# Side-chain substitutions in a minibinder against FlgC

The starting design was a 63-residue minibinder that lay with its first and third helices against a helical surface of FlgC, a rod protein of the bacterial flagellar basal body. None of these binders was made or assayed, and all structures and binding effects were computed.

Target sequence: MGYFSALDIGASALTAQRLRMDTISQNIANINTTRSEDGTPYRRREVIFEERKFSDYLTKSSKEKMVGSGVRVSAIVEDQSPLKRVYDPGHPDADEEGYVEMPNVDIITEMVNMISATRAYEANVTAINTTKSIAMKALEIGR

Starting binder sequence: SGYKDDVVKLIKRSSKDMFENGKITEKEYKAVMKLAEKVENNPESNELFIELLELLVKLALRQ

Backbone model:
């Protein structure tokens, strides 16, 4: 298992959503990057979530403990969709026909995905804060 | 943080291009730019950030 194919992330929903937001932002930041690290056009990246089923491995009481936290293994993969071919003969990377291979990133799709990821992140923060508030109130009542 | 800055820069550039190509009105362009400024001045606000993203998506889908 290589470092790039498996992110050893301590499993939490917040970490997973933050990685998703960072990856989407990276796609957005590189929407016009015709020369990435290896000299080829940037390719869209996608976070793949795999929800680990600790419930299948653990007892019922452990399953109840794990429900709120969510343990996940994720990977970042490149989208294999074709690169965009754009006519721009003045571009330094234009081929002999005047076309440039551009990243396979669609601005509208990435913006929609960012909205979704940001809302998911906020929902997780709210759920955690609400759980803490309820626990603190329960301790106060028990006085 | 930093990732929002790159997104806001792209949104500003995209809205300017849409306005110059007659795809959005001056009022709509100014609304995007004003909201982008609010996001830049309130980088911790995910609500403002989402509002800006939603505005751009709404305008772009009318195309």

On binder helix 1, Tyr3, Asp6, Val7, Leu10 and Ile11 covered a target patch formed by Ser25, Ile28, Ala29, Ile107, Met111 and Met114. On helix 3, Phe49, Leu53, Leu56, Val57 and Ala60 followed a nonpolar strip from target Ile108 to Ile115. Binder Asn46, Ile50 and Glu54 met a more polar region made of target Thr118, Arg119 and Glu122. Each mutant was built from and compared with the baseline, meaning the best design at that point, beginning with this one.

1. The substitution E54A removed the helix 3 carboxylate that formed a salt bridge with target Arg119. Predicted binding was much weaker, and the baseline was kept. The mutant could not be placed reliably on the target, so its contacts were unknown, but the loss of the charge pair was the likely cause.

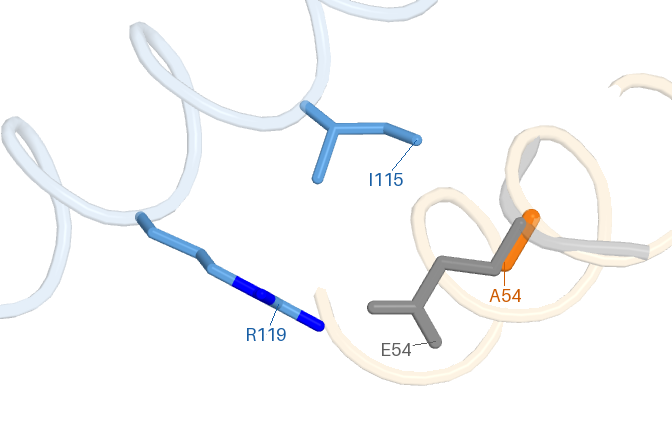
Binder E54A is shown with the old side chain in gray, the new one in orange, and target Ile115 and Arg119 in blue. These views use one predicted model apiece and draw its polar contacts as dashes; the discussion ignores those that don't recur across predictions.

2. N46V+E54I made two polar positions on helix 3 hydrophobic. Binder Asn46 had rested against target Thr118 and Glu122, hydrogen bonding to the latter, while Glu54 had paired with target Arg119. This mutant greatly underperformed the baseline in silico and gave no dependable model of the complex. Removing the salt bridge may have been enough to explain this, leaving the effect of Val46 unresolved.

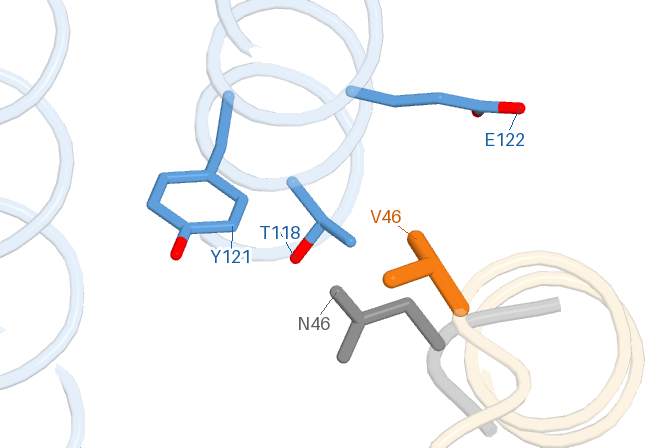
Binder N46V is shown with target Thr118, Tyr121 and Glu122.

3. D6M replaced a helix 1 aspartate that lay against target Ala29. Predicted affinity was lower. Met6 only grazed target Ser25 and Ala29, and binder Leu10 lost contact with target Met111. The long, flexible methionine probably found too little to hold it beside these small residues.

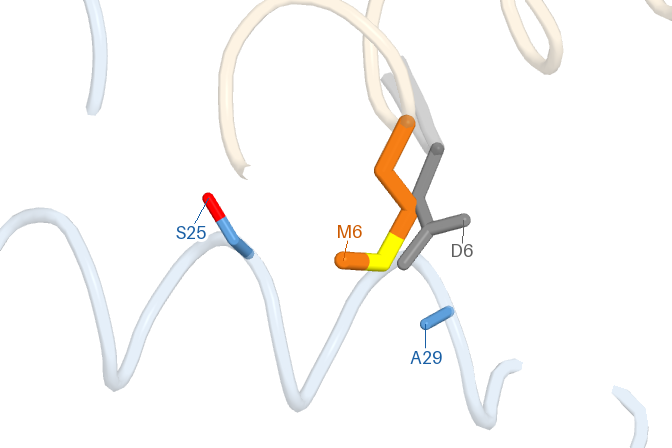
Binder D6M is shown with target Ser25 and Ala29.

4. D6I+L61K changed the same aspartate beside target Ala29, together with a helix 3 leucine that scarcely reached target Ile108. Predicted binding was stronger, and the mutant became the baseline. Ile6 fitted against target Ser25 and Ala29, and Lys61 lay against target Ile108, although binder Tyr3 lost its backbone hydrogen bond to target Ser25. A compact branched residue may have suited the first site, and lysine can offer methylene groups for packing while leaving its charge in solvent. Neither substitution was tried alone, so the gain belonged to the pair.

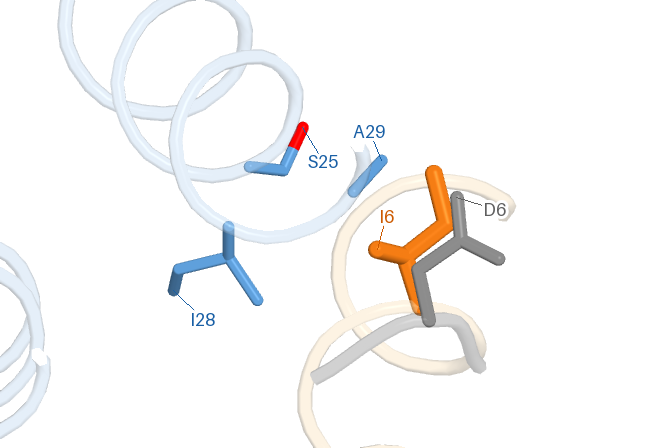
Binder D6I is shown with target Ser25, Ile28 and Ala29.

5. V7M+N46Y enlarged a residue on each contact helix. Binder Val7 had touched target Ser25 and Met111, and Asn46 had touched target Thr118 and hydrogen bonded to Glu122. Predicted binding was sharply reduced. Met7 met target Ser25, Ile28 and Met114, while Tyr46 met target Thr118 and Tyr121 without the hydrogen bond. Binder Ile6 lost both its partners and Leu10 left target Ile107, suggesting that the added bulk had disturbed the seating of helix 1.

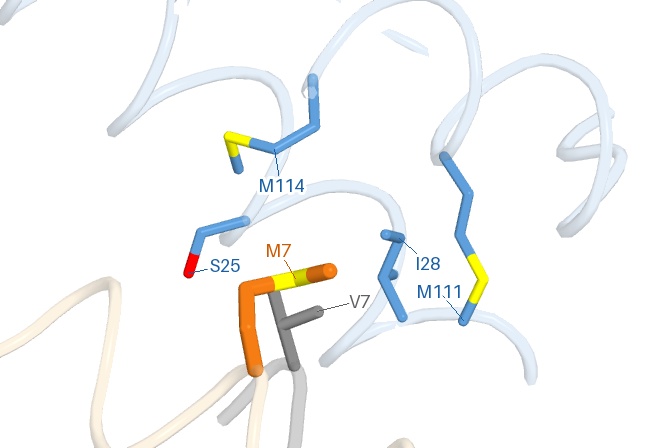
Binder V7M is shown with target Ser25, Ile28, Met111 and Met114.

6. L53F put an aromatic ring in the middle of helix 3, where leucine had nestled among target Met111, Met114 and Ile115. Predicted affinity was far lower, and no credible bound arrangement emerged. Because phenylalanine is also hydrophobic, its size and rigid shape were the more probable difficulty.

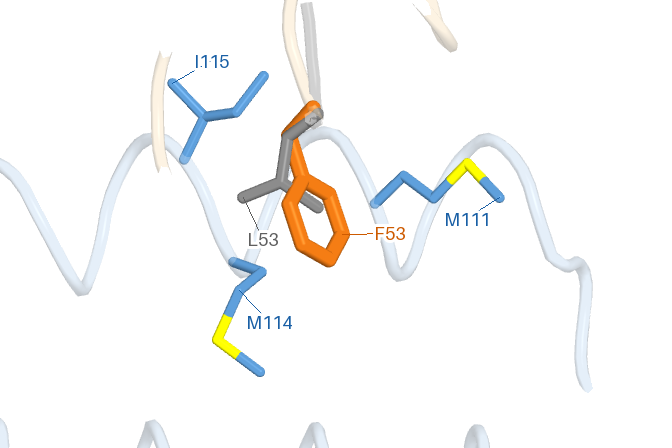
Binder L53F is shown with target Met111, Met114 and Ile115.

7. N46D exchanged an amide for a carboxylate at the residue that touched target Thr118 and hydrogen bonded to Glu122. The result was weaker predicted binding. Asp46 still contacted both target residues, but it lacked the hydrogen bond and brought a negative charge close to Glu122. With the shape nearly conserved, repulsion and the missing donor were plausible causes.

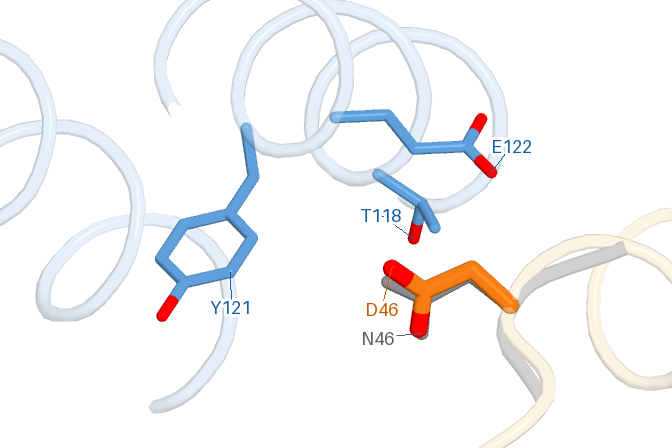
Binder N46D is shown with target Thr118, Tyr121 and Glu122.

8. I50S+K61N shortened two helix 3 side chains: Ile50, which lay against target Thr118 and Arg119, and Lys61, which lay against target Ile108. In silico, the mutant underperformed by a wide margin. Its position on the target was uncertain. Both small polar replacements probably gave up packing surface, though their effects could not be separated.

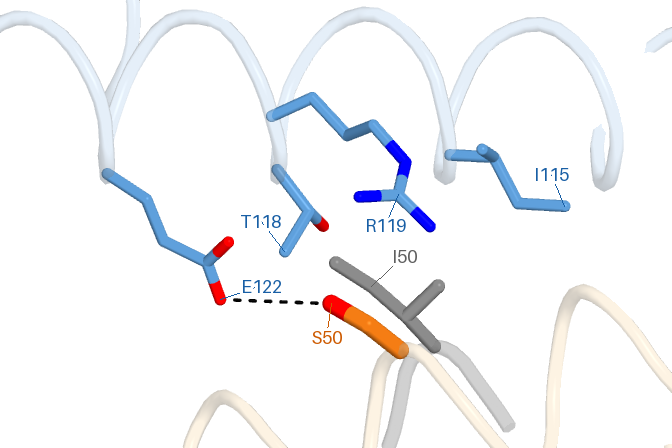
Binder I50S is shown with target Ile115, Thr118, Arg119 and Glu122.

9. I6Y+V57N altered the isoleucine beside target Ser25 and Ala29 and the helix 3 valine that touched target Val112. Predicted binding was greatly reduced, with no trustworthy complex to inspect. An amide facing a nonpolar target residue could have been costly, as could a large ring at binder position 6.

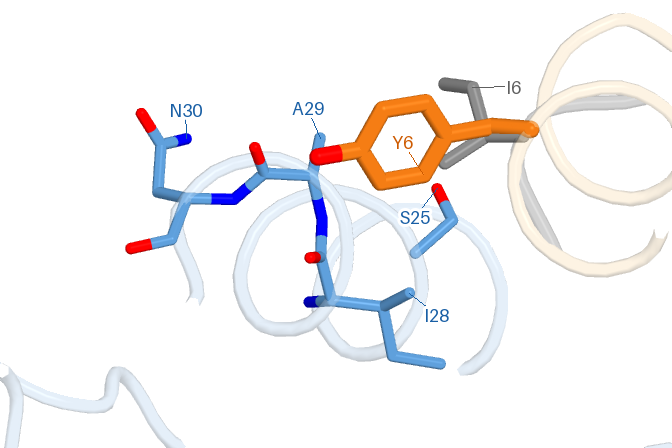
Binder I6Y, overlaid on the earlier design's pose, is shown with target Ser25, Ile28, Ala29 and Asn30.

10. S14N lengthened a helix 1 serine that only just reached target Ile107. Predicted binding was essentially unchanged, and the substitution was not carried forward. Asn14 made fuller contact with Ile107, while binder Tyr3 lost a contact with target Arg18. These changes may have offset each other, or neither may have mattered much.

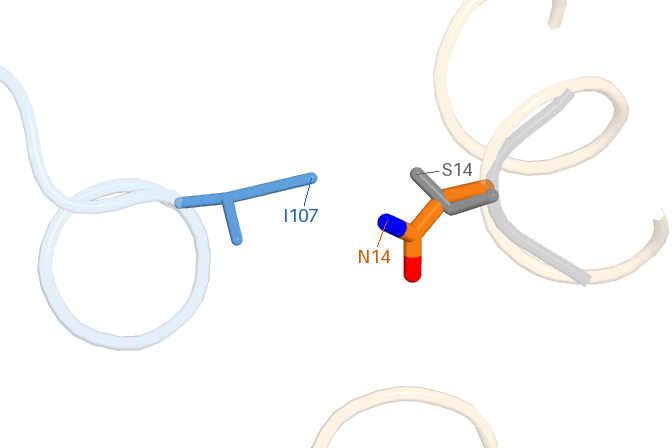
Binder S14N is shown with target Ile107.

11. L53Y replaced the leucine lying among target Met111, Met114 and Ile115. Predicted affinity was much lower, and the binding geometry could not be established. Taken with L53F, this suggested that the site had too little room for an aromatic ring, with or without a hydroxyl.

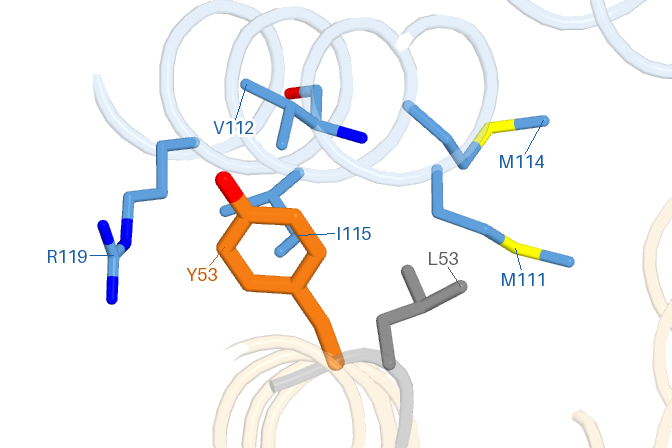
Binder L53Y, overlaid on the earlier design's pose, is shown with target Met111, Val112, Met114, Ile115 and Arg119.

12. L10Y made the same exchange on helix 1, where leucine had contacted target Ile28 and Ile107. The mutant outperformed the baseline in silico and replaced it. Tyr10 kept both partners and added target Met111 and the loop residue Ile31. Target Met111 also gained contact with binder Val57 while losing it with Leu53. The ring appeared to span a broad hydrophobic patch that leucine had only partly covered.

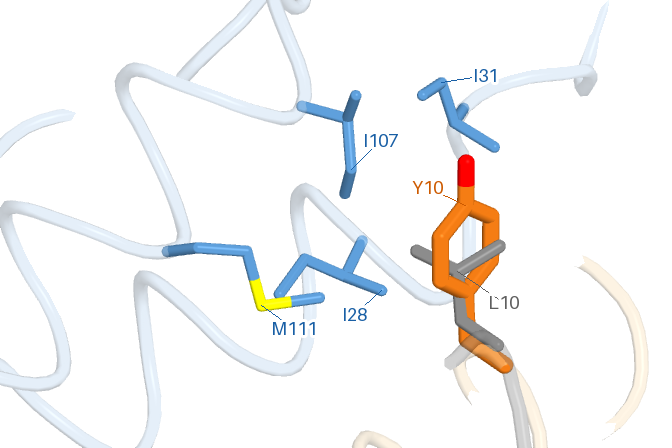
Binder L10Y is shown with target Ile28, Ile31, Ile107 and Met111.

13. I6F+K61W placed aromatic residues where Ile6 had contacted target Ser25 and Ala29 and Lys61 had contacted target Ile108. Predicted binding was far weaker. Phe6 merely brushed Ser25 and Trp61 hardly met Ile108, although binder Tyr3 regained its backbone hydrogen bond to target Ser25. Despite their size, both rings seemed to fit less closely than the residues they replaced.

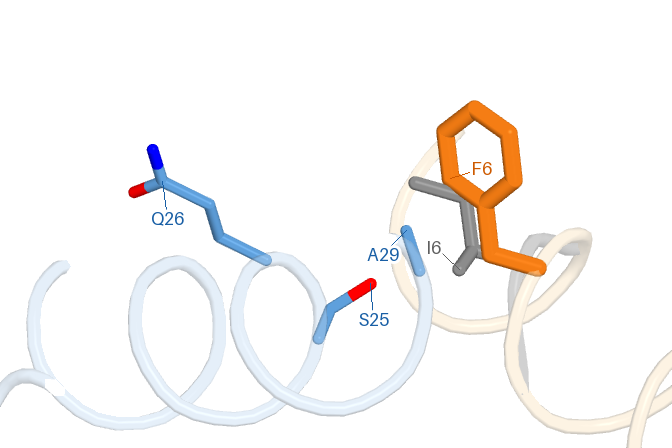
Binder I6F is shown with target Ser25, Gln26 and Ala29.

14. A60R introduced a long, charged side chain near the end of helix 3, where alanine had touched target Ile108. Predicted affinity stayed about the same, so the baseline was retained. Arg60 kept that contact and found no new partner, perhaps because its charged tip remained in solvent.

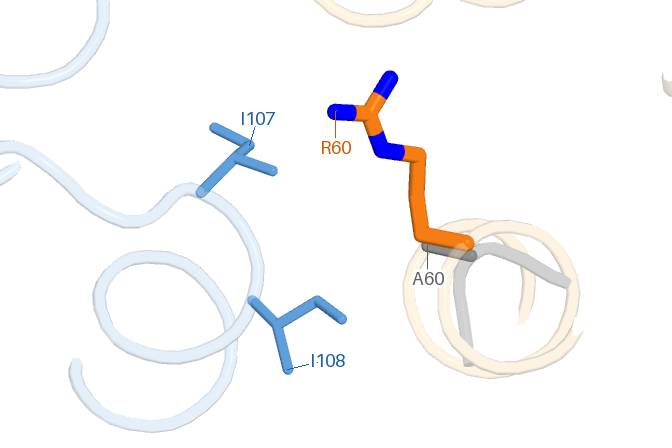
Binder A60R is shown with target Ile107 and Ile108.

15. I50H put an imidazole in place of the isoleucine resting on target Thr118 and Arg119. Predicted binding was reduced. His50 kept both contacts, reached target Ile115 and hydrogen bonded to Thr118. However, binder Asn46 parted from target Thr118, and binder Val57 from target Val112. The new interactions apparently did not repay the packing lost along the helix.

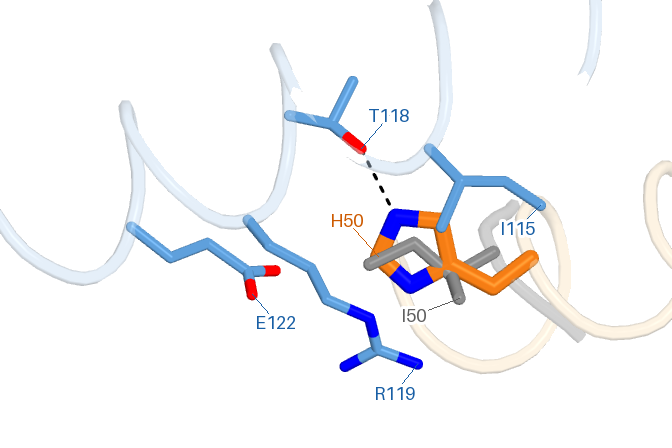
Binder I50H is shown with target Ile115, Thr118, Arg119 and Glu122.

16. L53A+L56H changed two helix 3 leucines, the first touching target Met114 and Ile115 and the second target Met111. The mutant performed about as well as the baseline in silico and was not adopted. Ala53 retained only Ile115, and His56 skimmed target Ile107 and Met111. Binder Glu54 gained contact with target Ile115, while Ala60 lost target Ile108. At least in this pairing, position 53 seemed to tolerate a smaller residue more readily than it had larger ones.

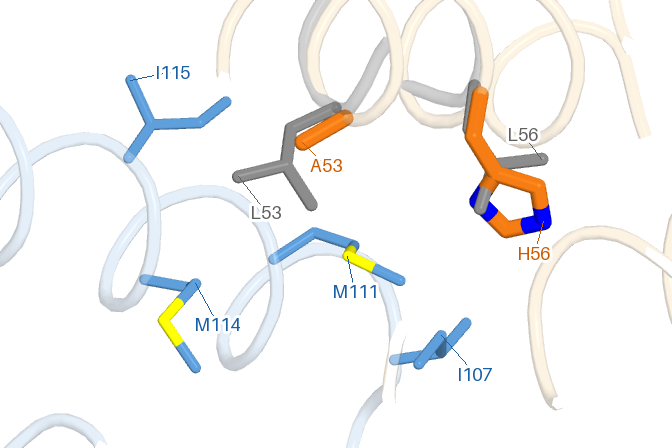
Binder L53A+L56H is shown with target Ile107, Met111, Met114 and Ile115.

17. V7E+L53V put a charge where Val7 had met target Ser25 and Met111, and shortened the leucine beside target Met114 and Ile115. Much lower predicted affinity followed. Glu7 hydrogen bonded to target Ser25 and lay against Ile28, Met111 and Met114, while Val53 touched target Met111 and Ile115. Burying a carboxylate among nonpolar groups was the likelier penalty, given the tolerance of Ala53, but a cost from valine could not be excluded.

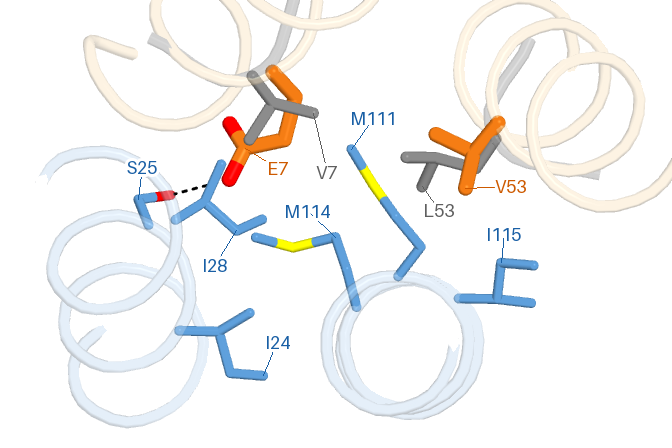
Binder V7E+L53V is shown with target Ile24, Ser25, Ile28, Met111, Met114 and Ile115.

18. I11P replaced a helix 1 isoleucine in contact with target Met111. Predicted binding was weaker. Pro11 preserved that contact, but binder Ile6 lost target Ser25, and binder Val7, Leu53 and Glu54 gained target Ile28, Met111 and Ile115, respectively. Proline lacks the backbone NH used in helical hydrogen bonds, so strain in helix 1 may have outweighed the added contacts.

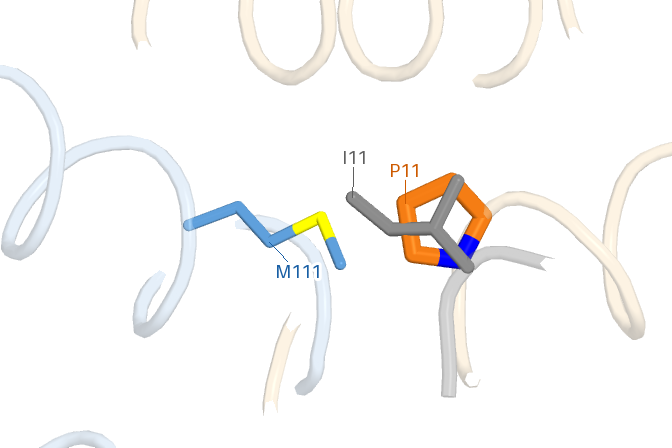
Binder I11P is shown with target Met111.

19. I6Y+E54W exchanged the isoleucine on target Ser25 and Ala29 and the glutamate paired with target Arg119 for aromatic residues. The mutant underperformed in silico. Tyr6 touched only Ala29, Trp54 leaned on target Ile115, and binder Tyr3 recovered its backbone hydrogen bond to target Ser25. Tryptophan packing may have partly made up for the salt bridge, since the decline was milder than in the other mutants lacking Glu54, though the baselines differed.

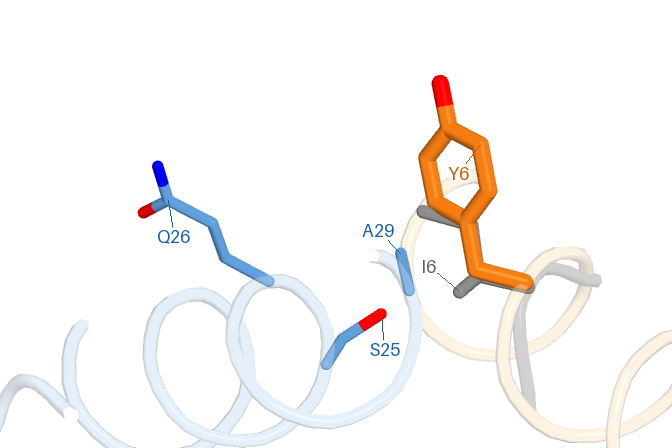
Binder I6Y is shown with target Ser25, Gln26 and Ala29.

The best design overall was mutant 12, which carried D6I+L61K+L10Y. Its predicted binding was much stronger than that of the starting design, and its interface was modelled with confidence.

Final binder sequence: SGYKDIVVKYIKRSSKDMFENGKITEKEYKAVMKLAEKVENNPESNELFIELLELLVKLAKRQ

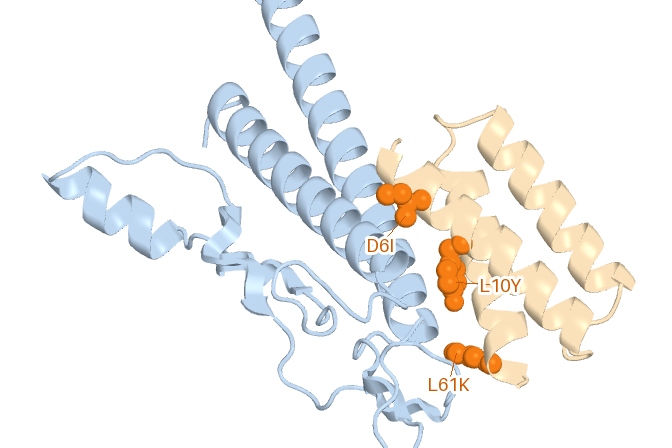
The final complex is shown with the target in pale blue, the binder in pale orange, and side chains that differ from the start as orange spheres.

The predictions favored a binder that covered the nonpolar FlgC surface around Ile28, Ile107, Met111, Met114 and Ile115 with side chains sized to each site. On binder helix 1, this meant tyrosine at position 10, with compact branched residues at 6, 7 and 11. On helix 3, it meant isoleucine at 50, leucine at 53 (or alanine, when paired with His56) and valine at 57, although the evidence for Val7 and Val57 came only from double mutants. Lys61 was favored in combination with Ile6, while positions 14 and 60 accepted the larger polar residues tried. Binder Tyr3 and Phe49 both touched target Met114 but were never varied.

At the polar end of the site, the predictions favored binder Glu54 opposite target Arg119 and a neutral asparagine at 46 beside target Glu122. They argued against removing that salt bridge and against an acid at binder position 46, histidine at 50, an aromatic ring at 53, methionine at 6 or proline at 11. Less directly, they also disfavored a buried charge at 7 and aromatic residues at 6.